# Substitutions in a nanobody against a YkgJ family cysteine cluster protein

The target is a YkgJ family cysteine cluster protein from unclassified Desulfobacteraceae.

Target sequence: MSLGYYFKKAVRTIDGTAPSDLVDLKRHCRKIQEAEEKLFAVGRSAFRNCYTGCSGLCCRNVAIDEIIGFPDFIYILTLAGHLRETMTICLEKENRLFASDCIFLLNGKGPCIFPPAVRPEVCITTFCANAIPVNMEVRHVKYLFFKLNLYILFLRAKNLINRIYYK

Starting nanobody, numbered sequentially along the chain: QVQLQESGGGLVQPGGSLRLSCAASGSISSGYVLGWYRQAPGKQRELVAAITSEGIPYYADSVKGRFTISRDNAKNTVYLQMNSLKPEDTAVYYCTARDTYRLDLYWGQGTQVTVSS

Predicted complex (target, then binder):
């Protein structure tokens, strides 16, 4: 499945979600954001060379559609809706006949259009070196994304029922 | 429904300049990405440039530094300033508008740009 498919699915899921459920979705996403901010802060201290010397290396020559998924787009669109147009442009520029640099790098070199506080799960939890110094923070982010995934399943089921019976 | 009308295409010598304009009939305020695609004979259509409703531009690598996209939201118009034109820029240029909420993509009819001695 393509990144474009996941992005469109996320847009439609959010647009089909009742306002009260969006409040709850935002609460789940804010917990993730707080965990990502902490992970980035601790990781900046522990992995200075990774953050300064190889900026964006793990975003080079990657199968991005194996890295960014549907829950990531839900998270980003919920908290950073202003990036919707930029993501749309990036997805339309995609030329994927072979592995290439991440489409979300500005000008193909960076920085990433996603600030640390709204990054996809794999992107914020992947390091060039052993993650032991930030191991607890990585587990916390992964746990919170697991919870978001469960909530999204609930939301989608609820949205489907509402579409069938009420609209 | 958004309708798009291009203008400004034509024949120009290598190294010359052209300015394409595209007027939209209908509201294309926030939530729309405006852009330009081109299709050369025998090739697939490719994105040339795009611009967000806040004016943030994006360019294909082949045109960076030579082309400038801009938009005037008050006039519902997008522009493509094309400088230092090369024979490789010869194509039909299409104006586009992408509704990023409904995910609809609208196309103009196209305007021919020919770069030849």

All structures and binding effects described here are computed, and none has been measured.

## 1. Y to E at position 101

Changing Y to E at position 101, in CDR3, makes predicted affinity much lower. Y101 rests against target R84, whereas the mutant cannot be placed on the target with confidence. Glutamate might seem a natural partner for arginine, but the result suggests that the ring's broad surface matters more than an opposite charge. The starting design remains the template.

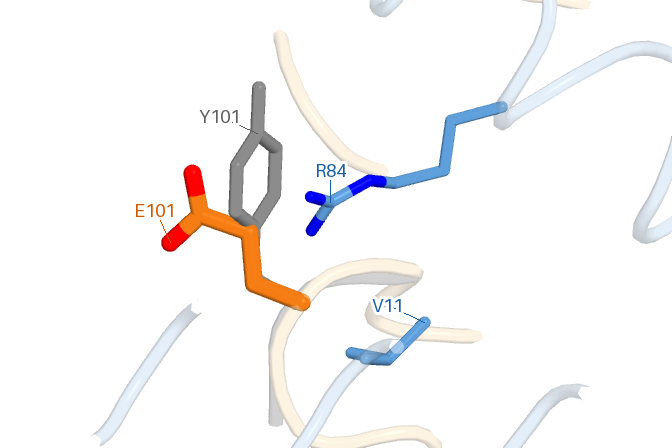
Y to E at position 101, with the old side chain in gray, the new one in orange and target V11 and R84 in blue. The close-ups each come from a single predicted structure, whose polar contacts are dashed; the text counts only contacts that most of the models share.

## 2. Y to N at position 59

With Y to N at position 59, in CDR2, predicted affinity is about the same, so the template keeps its tyrosine. Both side chains only graze target K93, which probably leaves little to lose by removing the ring.

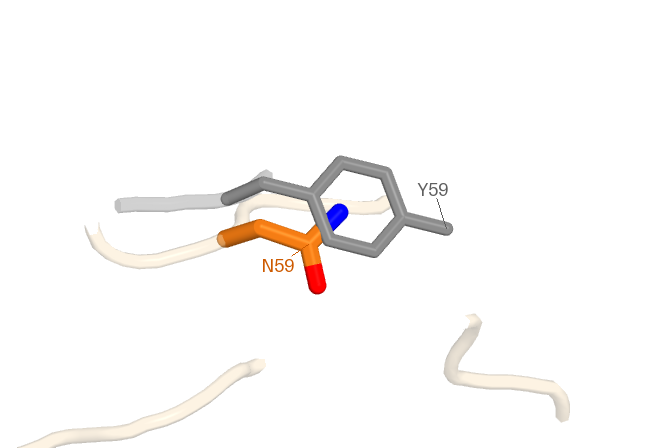
Y to N at position 59, with no target residue near enough to be drawn.

## 3. Y to L at position 58

The mutant with Y to L at position 58, in CDR2, is predicted to bind more tightly. Tyrosine lies against target T86, I89 and K93. Leucine keeps I89 and K93, gives up T86 and reaches N107 in a target loop.

Elsewhere, binder P57 gains a backbone hydrogen bond to target N107, while binder V33 and T52 pick up target T88 and I89, respectively. The smaller hydrophobic side chain may let CDR2 settle closer to both helix and loop. L58 joins the template.

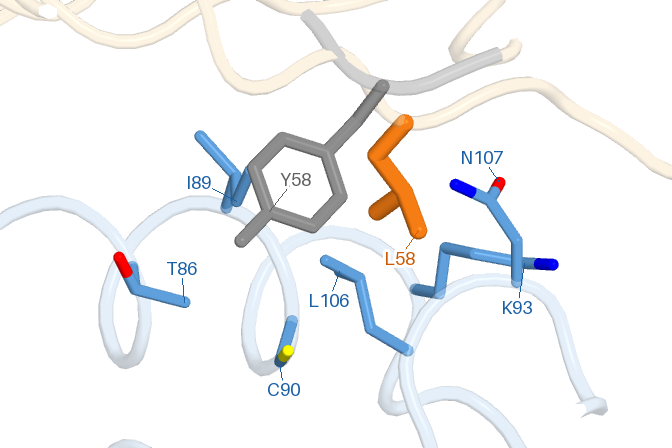
Y to L at position 58, among target T86, I89, C90, K93, L106 and N107.

## 4. T to S at position 100

T to S at position 100, in CDR3, is strongly disfavored by the calculation. Threonine makes a backbone hydrogen bond to target R84 and nestles against R84, E85 and T88. No reliable binding mode emerges with serine. Since it keeps the hydroxyl, the missing methyl group probably matters, either for packing or for shaping the loop.

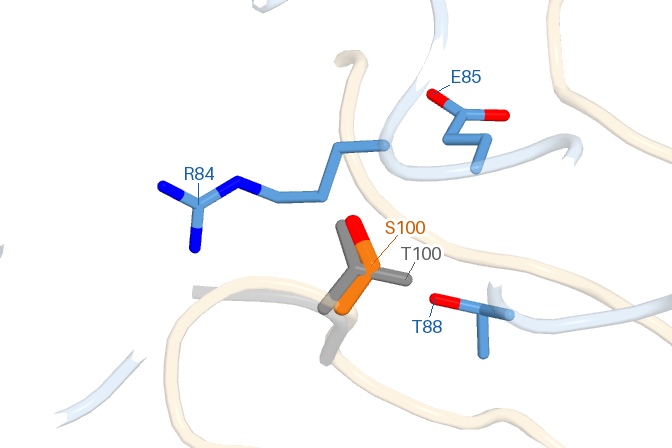
T to S at position 100, beside target R84, E85 and T88.

## 5. I to L at position 56

Predicted affinity is lower for I to L at position 56, in CDR2. Leucine keeps isoleucine's contact with target L106 and adds T86, and binder R98 gains packing against target E92. However, target N107 loses its hydrogen bonds to the backbone of binder P57 and Y59, along with its contact with L58. The different branching seems to disturb this stretch of CDR2, and I56 stays.

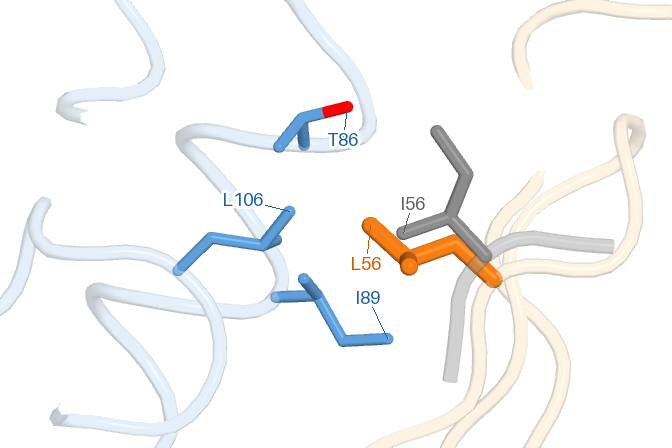
I to L at position 56, near target T86, I89 and L106.

## 6. R to Y at position 98

Substituting R to Y at position 98, in CDR3, gives a mutant predicted to bind far more weakly. Arginine forms a salt bridge with target E92, although it also sits near the positive charge of target K8. The tyrosine mutant has no dependable modelled position. Losing the salt bridge plausibly costs more than easing that repulsion returns.

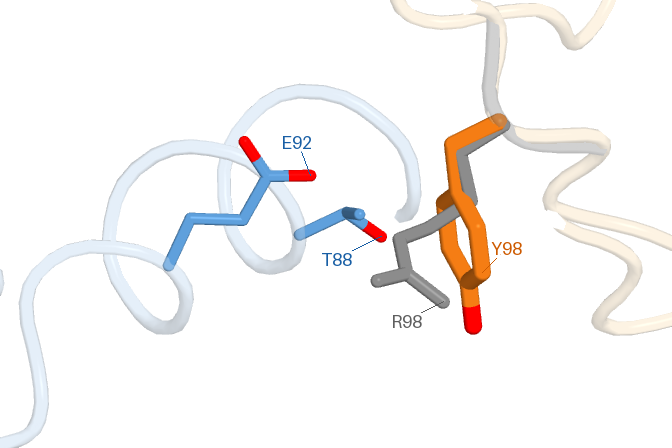
R to Y at position 98, with the mutant laid onto the template's pose beside target T88 and E92.

## 7. S to P at position 30

The calculation heavily disfavors S to P at position 30, in CDR1. Serine only brushes target E85, yet the mutant yields no convincing complex, so direct contacts do not explain the result. Proline restricts the backbone and might displace neighboring binder G31, whose backbone hydrogen bonds to E85.

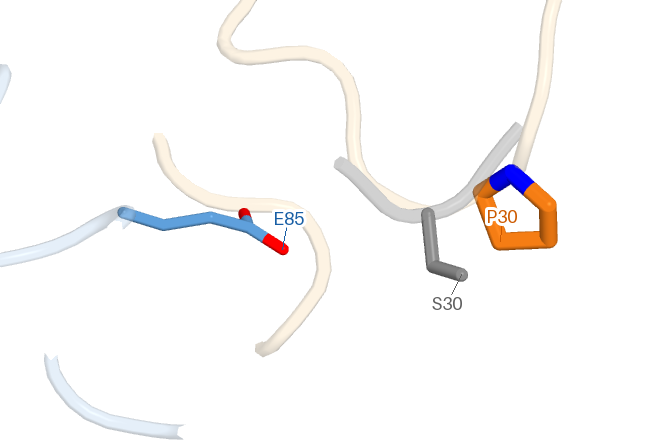
S to P at position 30, next to target E85.

## 8. L to F at position 103

Predicted affinity is higher with L to F at position 103, in CDR3. Leucine touches target K8, V11 and R12, while phenylalanine covers F7, K8 and V11. A larger, aromatic side chain appears to suit the nonpolar surface of this helix, including the ring of F7.

Binder T100 and Y101 also gain hydrogen bonds to target R84, although T100 no longer packs against it and binder V33 loses target T88. The template now carries both L58 and F103.

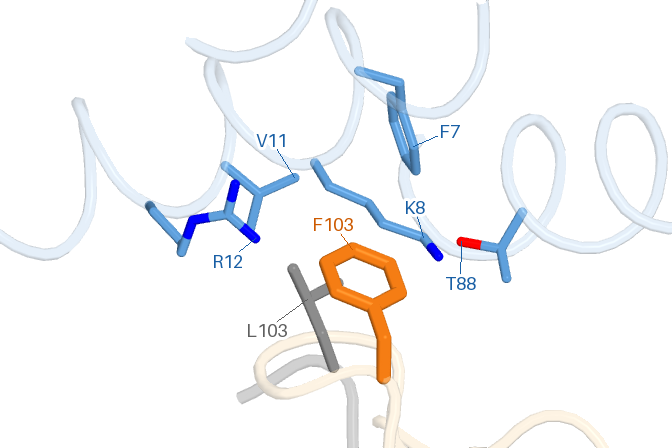
L to F at position 103, with target F7, K8, V11, R12 and T88.

## 9. V to Y at position 33

After V to Y at position 33, in CDR1, the nanobody is predicted to bind much more weakly. Valine sits against target E85 and I89. Tyrosine keeps I89, trades E85 for T88 and E92, and hydrogen bonds to E92.

CDR3 gains some packing too, but binder L47 loses target E92, binder T52 loses target I89, and the bond from binder P57 to target N107 breaks. The bulky ring probably pries neighboring contacts apart, a cost that a new hydrogen bond does not cover.

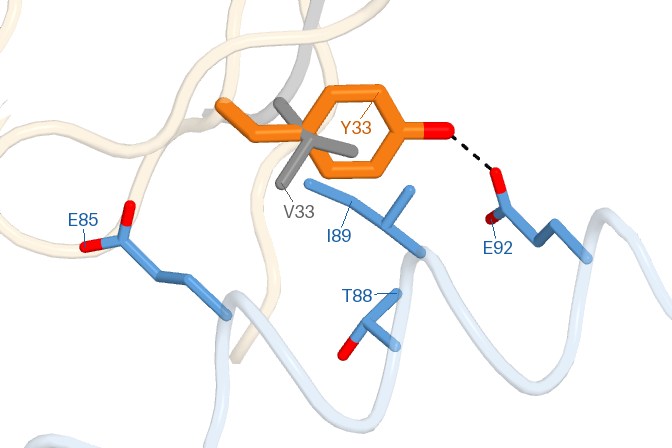
V to Y at position 33, facing target E85, T88, I89 and E92.

## 10. F to Q at position 103

The substitution F to Q at position 103 is disfavored by the calculation. Glutamine still touches target F7 and K8 and adds a hydrogen bond to T88, but it loses V11. Despite some added packing nearby, binder T100 also loses its backbone hydrogen bond to target R84. A polar amide seems a poorer match for this hydrophobic patch, and F103 is retained.

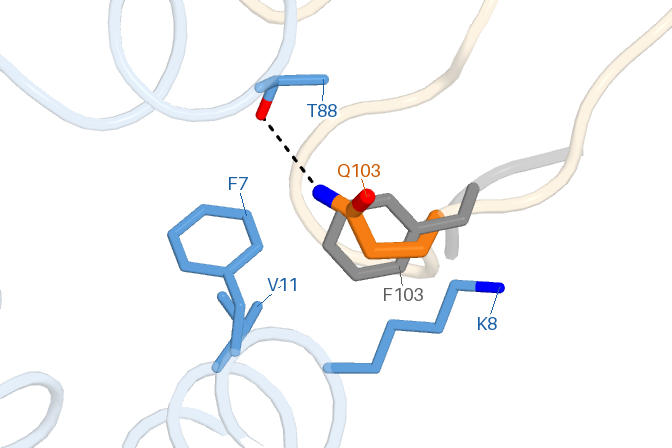
F to Q at position 103, alongside target F7, K8, V11 and T88.

## 11. Y to W at position 59

Y to W at position 59 leaves predicted affinity essentially unchanged. Tryptophan preserves the backbone hydrogen bond to target N107, adds one to target K93 and leans on N107. Meanwhile, binder L58 shifts from target N107 to C90, and binder K64 is no longer close to the like charge of K93. These changes may balance out or simply matter little. The template keeps Y59.

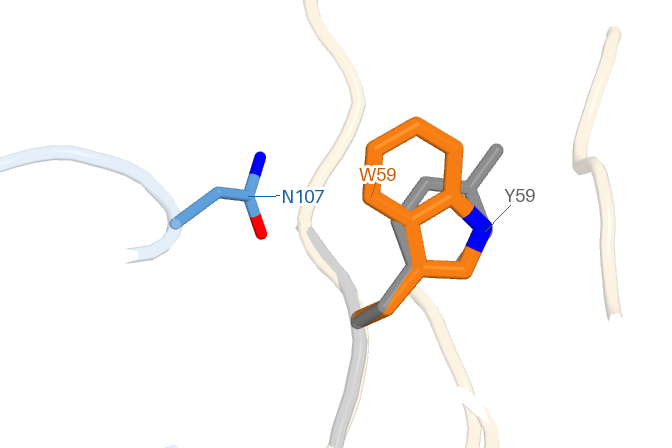
Y to W at position 59, beside target N107.

## 12. L to Y at position 58

Reverting L to Y at position 58, now with F103 present, lowers predicted affinity. Tyrosine keeps target I89 and regains T86, but loses K93 and N107. Binder P57 loses its bond to N107, and binder L47 and T52 lose target E92 and I89, respectively. This agrees with mutant 3 and suggests that the ring hinders a close fit with either residue at position 103.

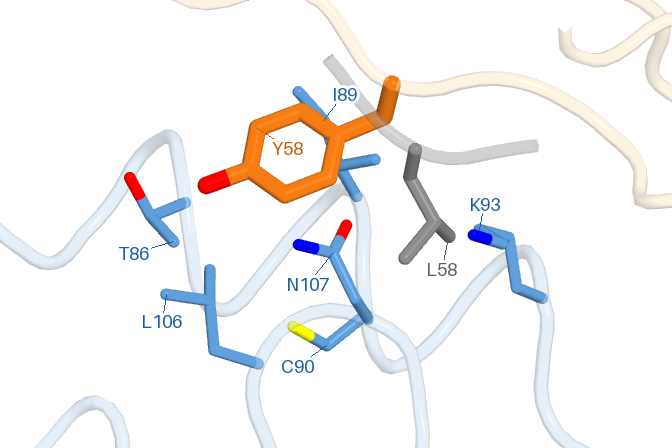
L to Y at position 58, surrounded by target T86, I89, C90, K93, L106 and N107.

## 13. L to I at position 58

The mutant carrying L to I at position 58 is predicted to bind about as tightly as the template. Isoleucine holds on to target I89 and K93 and touches C90 in place of N107, while binder T100 regains packing against target R84. Either aliphatic shape appears to fit here, and L58 stays.

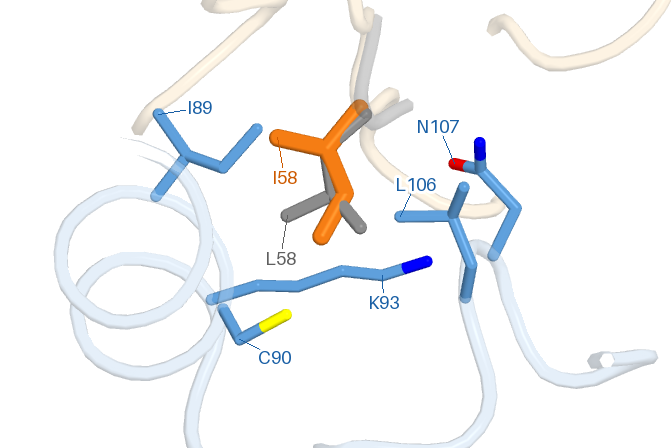
L to I at position 58, with target I89, C90, K93, L106 and N107.

## 14. T to H at position 100

Predicted affinity is far lower with T to H at position 100. In the template, threonine hydrogen bonds to target R84 through both backbone and side chain, and fits against target E85 and T88. The mutant's placement is too uncertain to read contacts from. Histidine can form hydrogen bonds, but its ring may be too large for this spot.

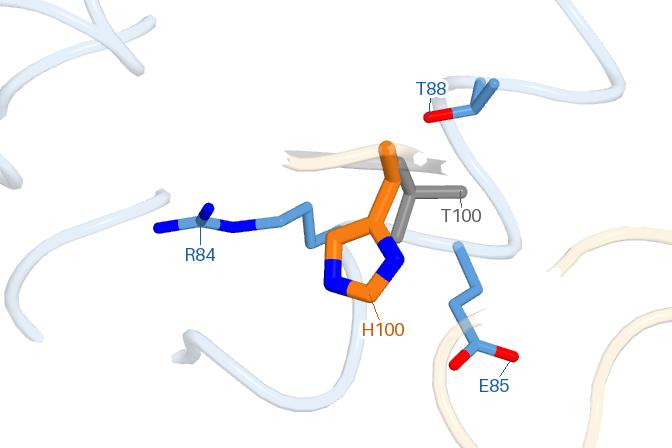
T to H at position 100, near target R84, E85 and T88.

## 15. T to G at position 100

T to G at position 100 is sharply disfavored by the calculation. Glycine removes the side chain that meets target R84, E85 and T88 and allows more backbone motion, and no trustworthy complex results. Taken with serine and histidine, this suggests that the site depends on threonine's particular combination of size, branching and hydroxyl.

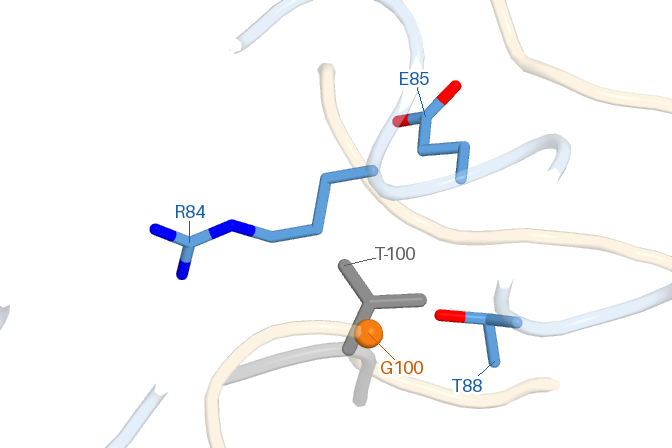
T to G at position 100, opposite target R84, E85 and T88.

## 16. I to S at position 56

With I to S at position 56, the nanobody is predicted to bind more weakly. Serine loses the contact with target L106 and only skims I89. Binder T52 also loses I89, and binder P57 and L58 lose their hold on target N107. As with leucine here, the loop contacts suffer, so isoleucine's shape may help position CDR2. The template is unchanged.

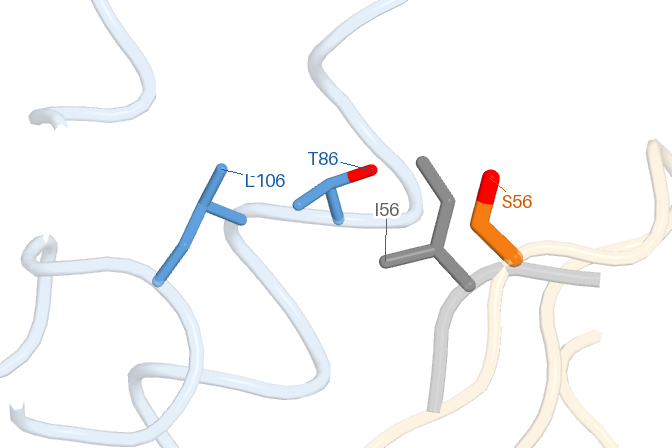
I to S at position 56, beside target T86 and L106.

## The best design and what this target wants

The best design combines Y to L at position 58 with L to F at position 103. Its predicted affinity is much higher than that of the starting nanobody, and its interface is modelled with moderate confidence.

Final sequence: QVQLQESGGGLVQPGGSLRLSCAASGSISSGYVLGWYRQAPGKQRELVAAITSEGIPLYADSVKGRFTISRDNAKNTVYLQMNSLKPEDTAVYYCTARDTYRFDLYWGQGTQVTVSS

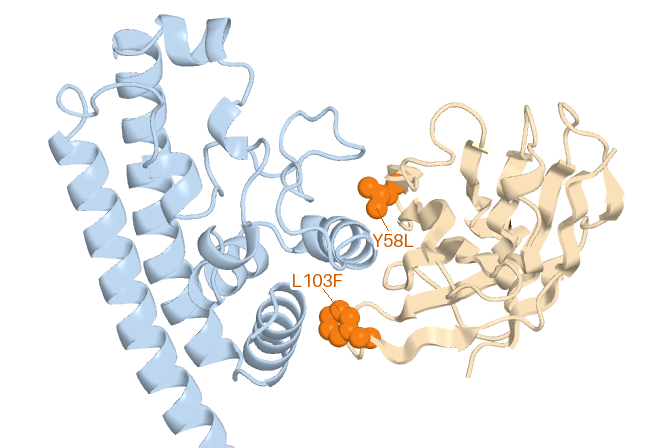
The whole final complex, with the target in pale blue, the binder in pale orange and the changed side chains, L58 and F103, as orange spheres.

The predictions favor a binder centered on the target's helical stretch from R84 to K93. In CDR3, they favor threonine at 100 and an aromatic tyrosine at 101 against target R84, with arginine at 98 to pair with target E92. A compact valine at 33 suits target E85 and I89. Binder G31 and S53 also hydrogen bond to E85, though neither position is varied here.

On either side, the calculation prefers well-fitted hydrophobic residues: phenylalanine at 103 for target F7, K8 and V11, leucine or isoleucine at 58 for target I89 and K93, and isoleucine at 56 for target L106. The CDR2 choices go together with backbone hydrogen bonds to target N107, while the side chain at 59 is comparatively free.

The predictions argue against tyrosine at 33 or 58, proline at 30, serine or leucine at 56, glutamine at 103, and every replacement tried at 98, 100 and 101. They also disfavor the mutants that gain a local contact while losing the backbone bond from binder P57 to target N107.